Side-chain replacements in a minibinder for an Arc family DNA-binding protein

The target was an Arc family DNA-binding protein from Acetobacteraceae.

Target sequence: MAREDSQFRIRLPAELKDALEEAAAASGSSFNAELTDRLSRSFWPRSETDPDRATEILDKKIRYLQQDYENAQFAIDAIIAAIPKIAAQDFVGAEIRSLLIGRLADLENEKKEIDKKLNLLDFRRSRGM

Starting binder: SDEQDERLERLGETDDEEERRELIAAFLESDDEIYVIAAIAALFDDPEERRRLLELVAEREAQ

Computed backbone of the complex, before any changes:
Amino acid sequence: MAREDSQFRIRLPAELKDALEEAAAASGSSFNAELTDRLSRSFWPRSETDPDRATEILDKKIRYLQQDYENAQFAIDAIIAAIPKIAAQDFVGAEIRSLLIGRLADLENEKKEIDKKLNLLDFRRSRGM
Amino acid sequence: SDEQDERLERLGETDDEEERRELIAAFLESDDEIYVIAAIAALFDDPEERRRLLELVAEREAQ
């Protein structure tokens, strides 16, 4: 299902990007899910009391968060594979490895935050919310 | 090499996540540390950290 969606890059004014990030965080959704939902409502307005629409929105949010998790895992695996290839006998090599280790920690934290959001959305879905 | 430099440029331009992942995976198999580090720089969201990585690579190559 997610593999059928188009992928492309767009530029957003910083203020708009920040607003979307804040809205996504508040609703427990990914940036893509929040953007897609708002764009869809603009073109195809629907009643939010429609149970089928509410389920569709939750399923889409979950799908995009799962994709974010997969992307973070790919980056973690790539960095782990790269660290042994960095010569570390000097200050420059040690600094490079230090940056990679720091990024690994950030990515692991990102995965934990995504897991928290997924658990909340799965709980809401099971309650029909 | 000219081929690897073209692939680096493509990595920076691509909108296709599958192509991006394939390019990163290919560079990680390189024996040349420069291409390995360039590939992982693409995995840093913070432009300042990405720039710092590339600066460190340039310092090593100047030795």

All structures and effects on binding described here were computed, not measured.

1. Predicted affinity after changing binder leucine 53 to phenylalanine turned out much higher. In helix 4, the leucine had lain against target Ile96 and Leu99; the ring kept Ile96 and reached Ile86 in place of Leu99. The larger side chain probably filled this hydrophobic patch better. This mutant became the working design.

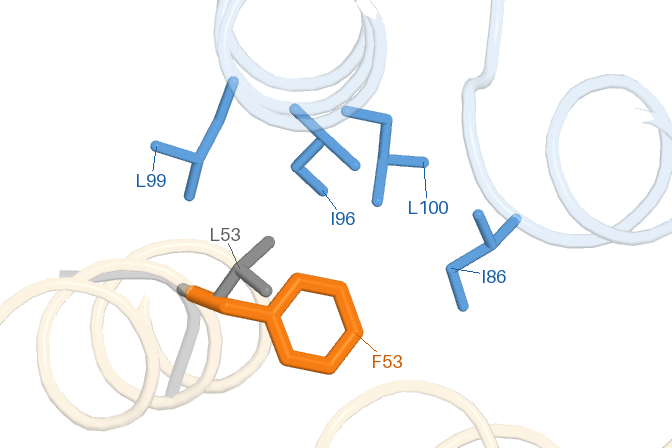
Binder leucine 53 to phenylalanine, with the old side chain gray, the new one orange, and target Ile86, Ile96, Leu99 and Leu100 blue. Dashes in these pictures mark polar contacts in a single prediction; the text counts only contacts that most of the models share.

2. The mutant combining glutamate 13 to alanine and glutamate 33 to aspartate had lower predicted affinity than the working design. Position 13 lost a backbone hydrogen bond to target Arg9. The shorter Asp33, in helix 3, left target Ile86 for Gln89 and Phe91, and binder Ile37 and Phe53 also lost Ile86. Either replacement could have been responsible.

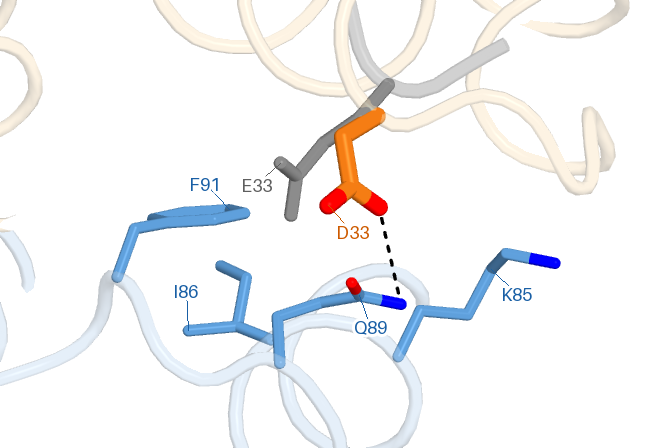
Binder glutamate 33 to aspartate, with target Lys85, Ile86, Gln89 and Phe91.

3. Calculations indicated that isoleucine 40 to arginine strongly disfavored complex formation. The isoleucine had nestled against target Ala82 and Ile86 from helix 3, whereas the mutant could not be docked reliably. Burying a long, charged side chain on this nonpolar surface was presumably too costly.

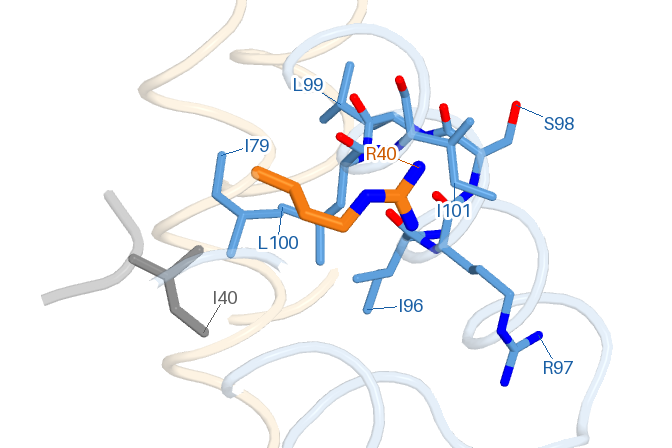
Binder isoleucine 40 to arginine, overlaid on the earlier pose, with target Ile79 and Ile96 through Ile101.

4. With phenylalanine 53 to methionine and leucine 56 to phenylalanine, the modelled interaction was badly undermined. Met53 only grazed target Leu99 and Leu100, giving up the ring's contacts with Ile86 and Ile96. Phe56, a turn along, kept target Ile96 and exchanged Glu95 for Val92. Losing the ring at 53 was a plausible cause, though not an isolated one.

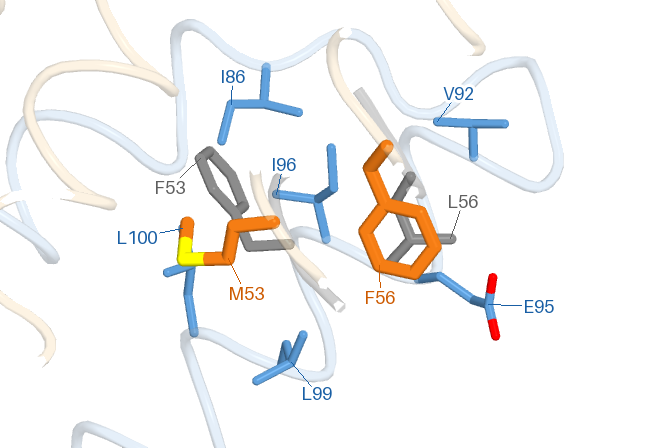
Binder phenylalanine 53 to methionine and leucine 56 to phenylalanine, with target Ile86, Val92, Glu95, Ile96, Leu99 and Leu100.

5. Following aspartate 16 to glutamine and arginine 60 to threonine, predicted binding was reduced. Loop position 16 let go of target Gln7. Near the end of helix 4, Arg60 had hydrogen-bonded to the backbone of target Ile86; threonine, probably too short for that, merely brushed Asp90, Val92 and Ile96.

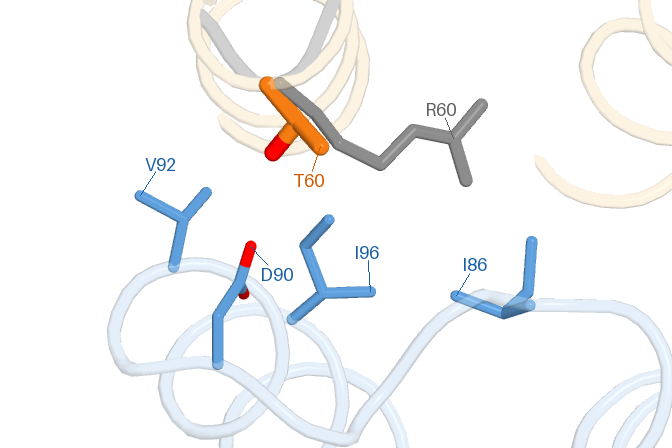
Binder arginine 60 to threonine, with target Ile86, Asp90, Val92 and Ile96.

6. Computed affinity after aspartate 16 to asparagine and arginine 21 to alanine came out far lower. Position 16 again lost target Gln7. In helix 2, Ala21 still touched target Phe74 but could not make the arginine's hydrogen bond to Asn71. Binder Asp15 and Glu18 also lost salt bridges to target Arg9 and Arg3, so several losses may have added up.

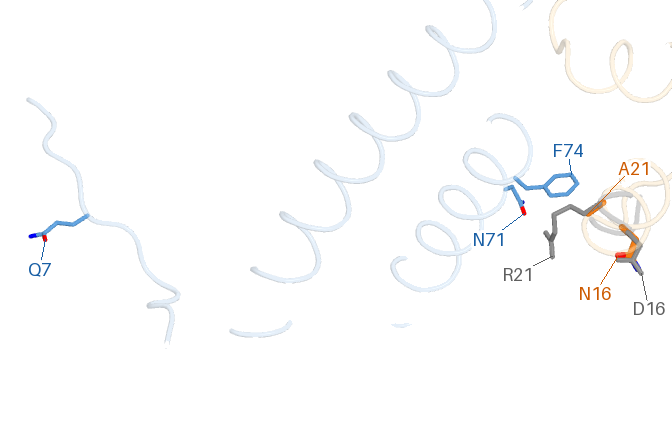
Binder aspartate 16 to asparagine and arginine 21 to alanine, with target Gln7, Asn71 and Phe74.

7. The mutant carrying arginine 21 to lysine and isoleucine 40 to leucine had higher predicted affinity than the working design. Lys21 preserved the hydrogen bond to target Asn71 and the contact with Phe74, and also lay against Asn71. Leu40 kept target Ala82 and traded Ile86 for Leu100, while binder Leu28 gained Ala82 and Ile37 gained Ile96. The fit may have become snugger, but neither replacement could be credited alone. Both were carried into the new working design.

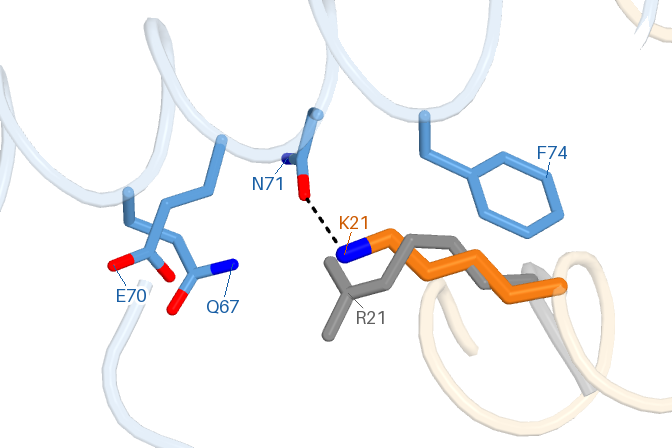
Binder arginine 21 to lysine, with target Gln67, Glu70, Asn71 and Phe74.

8. The calculations had phenylalanine 44 to tryptophan with aspartate 45 to proline strongly disfavoring the complex. In the loop after helix 3, Trp44 met the same target residues as the phenylalanine: Leu99, Leu100 and Arg103. Pro45 touched Arg103 but forfeited the aspartate's salt bridge to it. Ring size, lost charge or a stiffened loop could each have contributed.

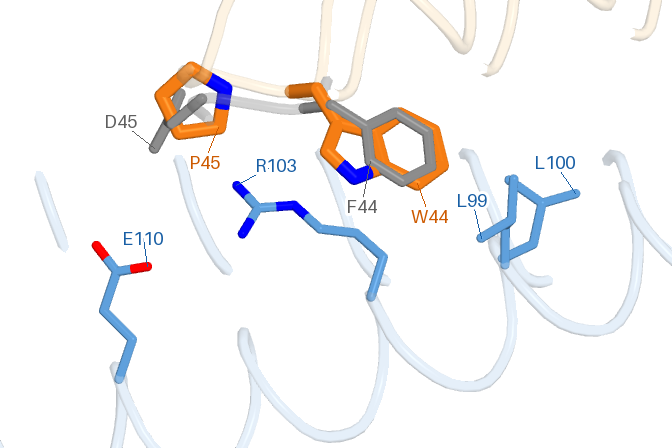
Binder phenylalanine 44 to tryptophan and aspartate 45 to proline, with target Leu99, Leu100, Arg103 and Glu110.

9. With aspartate 15 to lysine, the predicted interaction was essentially undisturbed. This loop aspartate had only skimmed target Gln7 and Arg9, and the lysine found no lasting partner, so there was apparently little to lose by reversing the charge.

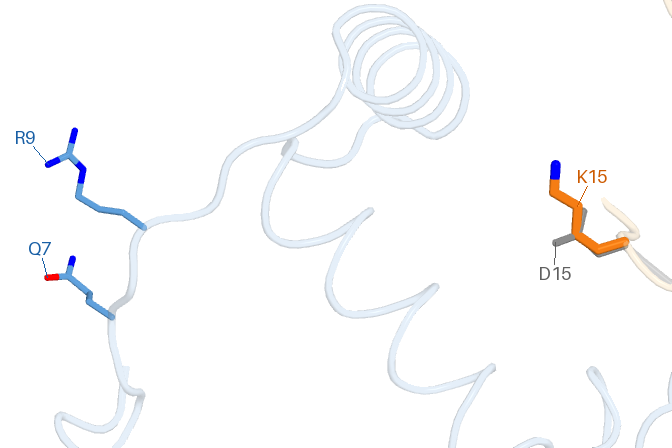
Binder aspartate 15 to lysine, with target Gln7 and Arg9.

10. Following phenylalanine 44 to tryptophan alone, predicted binding was sharply reduced. The indole stayed against target Leu99 and Arg103 but lost Leu100. Since it had kept Leu100 in mutant 8, which also fared badly, that contact was an incomplete explanation. More likely, the double ring was too bulky for this site.

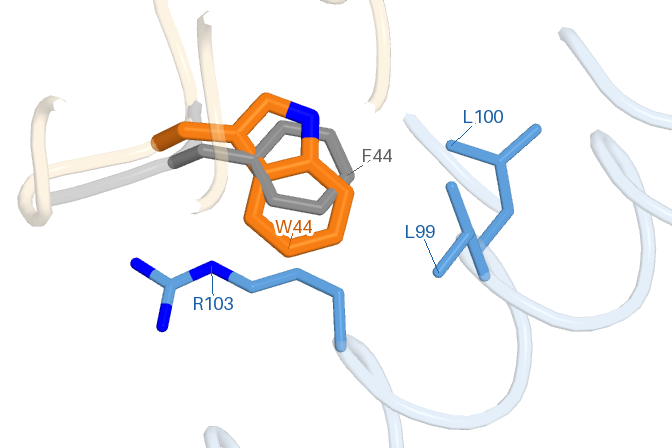
Binder phenylalanine 44 to tryptophan, with target Leu99, Leu100 and Arg103.

11. Predicted affinity after arginine 60 to lysine was about unchanged. Lysine reproduced the arginine's hydrogen bond to the target Ala87 backbone, its salt bridge to Asp90 and its contact with Ile96. Either long, positive side chain seemed to serve, and the working design kept arginine.

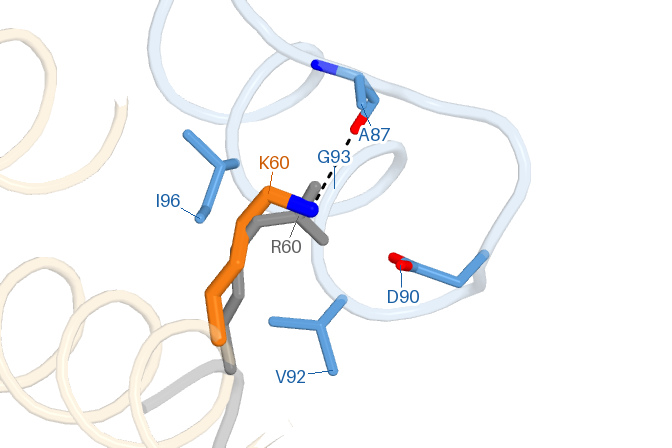
Binder arginine 60 to lysine, with target Ala87, Asp90, Val92, Gly93 and Ile96.

12. The alanine 25 to threonine mutant roughly matched the working design in computed affinity. Both side chains made only glancing contact with target Phe74 from helix 2, suggesting a peripheral position with room for a slightly larger group.

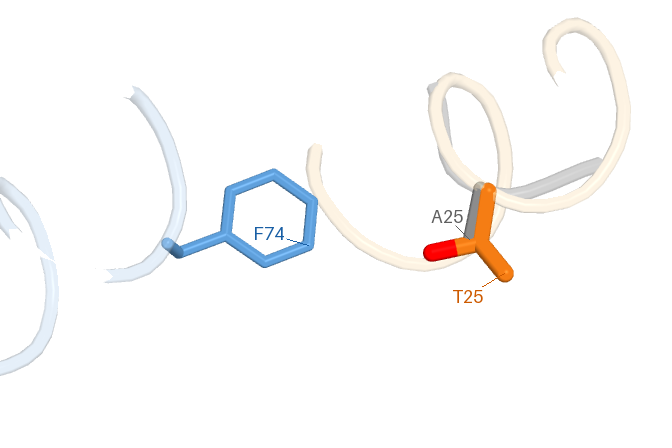
Binder alanine 25 to threonine, with target Phe74.

13. Calculations indicated that glutamate 17 to isoleucine was about neutral toward complex formation. Early in helix 2, both residues rested against target Asn71, so that contact apparently needed no charge. Binder Lys21 lay less closely against Asn71, without evident cost.

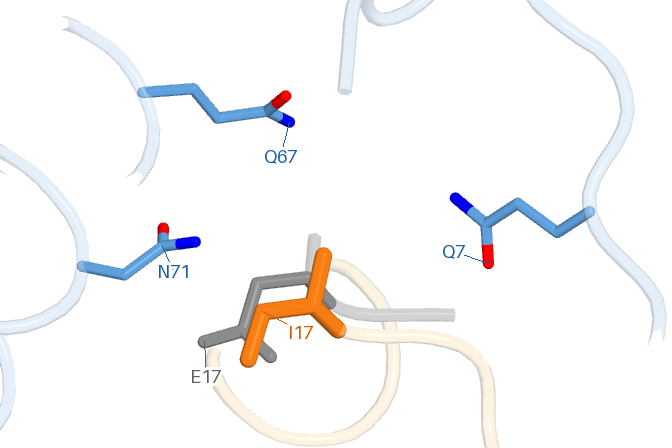
Binder glutamate 17 to isoleucine, with target Gln7, Gln67 and Asn71.

14. With glutamate 18 to glutamine, the modelled interaction was largely undisturbed. Glu18 had reached target Arg3 in an earlier design, but by now neither it nor the glutamine held a persistent target contact, which probably made its charge dispensable.

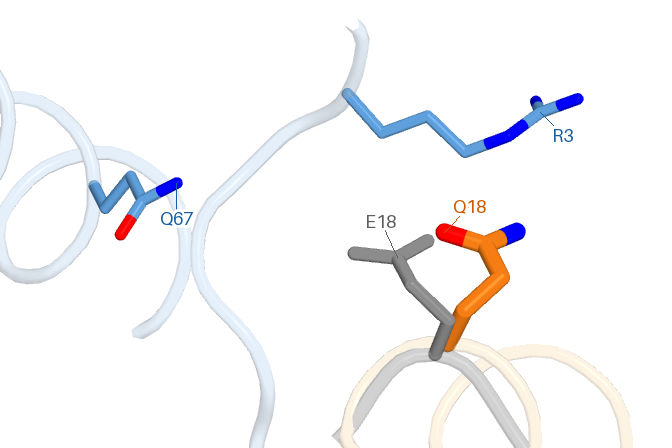
Binder glutamate 18 to glutamine, with target Arg3 and Gln67.

15. Following aspartate 16 to glutamate and glutamate 49 to arginine, predicted binding was reduced. Position 16 lost its backbone hydrogen bond to target Gln7. In helix 4, Arg49 turned an unfavorable pairing with target Asp106 into a salt bridge, but came close to the positive Arg103, perhaps swapping one repulsion for another. Binder Leu28 and Ile37 also lost target Ala82 and Ile96, respectively.

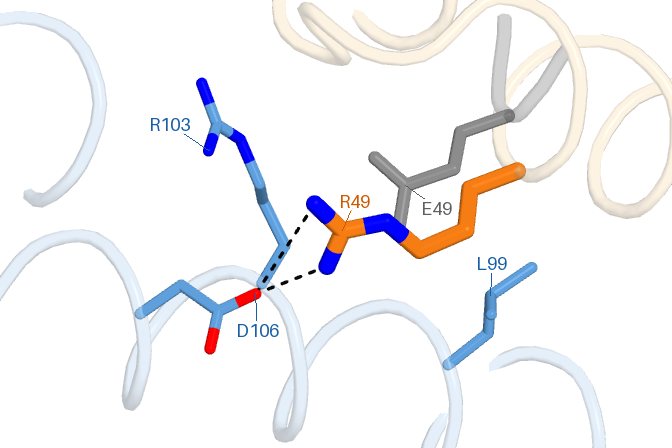
Binder glutamate 49 to arginine, with target Leu99, Arg103 and Asp106.

16. Predicted affinity after glutamate 17 to glutamine and phenylalanine 53 to tyrosine stayed about the same. Gln17 remained against target Asn71, and Tyr53 covered Ile96, Leu99 and Leu100 just as the phenylalanine did in the working design. The added hydroxyl seemed tolerated, and neither replacement was kept.

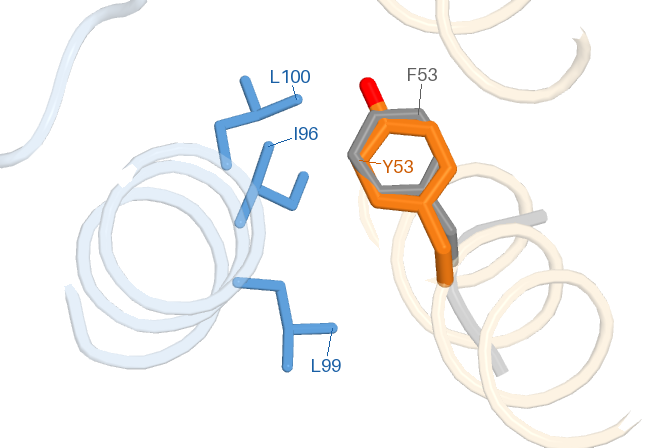
Binder phenylalanine 53 to tyrosine, with target Ile96, Leu99 and Leu100.

The best design overall was mutant 7, combining leucine 53 to phenylalanine, arginine 21 to lysine and isoleucine 40 to leucine. Its interface was modelled with confidence, and its predicted binding was far better than the starting binder's.

Final binder: SDEQDERLERLGETDDEEERKELIAAFLESDDEIYVIAALAALFDDPEERRRFLELVAEREAQ

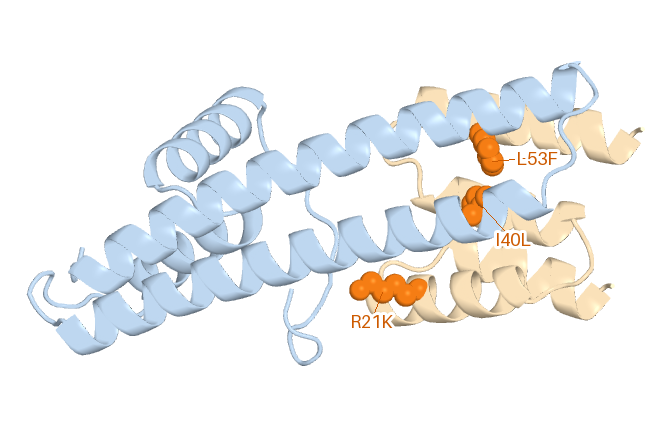
The final complex, with the target pale blue, the binder pale orange and the side chains that differ from the start as orange spheres.

For this target, the predictions favored close-fitting hydrophobic side chains over its Ala82, Ile86, Ile96, Leu99 and Leu100: leucine or isoleucine at binder position 40, phenylalanine at 44, and phenylalanine or tyrosine at 53, supported by Leu28, Ile37 and Leu56. Around that core, they favored long, positive side chains at 21, hydrogen-bonding to target Asn71 beside Phe74, and at 60, reaching the target's Ala87 backbone and Asp90. Binder Asp45 supplied a salt bridge to target Arg103.

The clearest things to avoid were arginine at 40 and tryptophan at 44. Binder Asp16 also looked worth keeping: every replacement lost target Gln7 and came with weaker predicted binding, although always alongside a second change. Binder positions 15, 17, 18 and 25 tolerated the replacements tried but offered no predicted gain.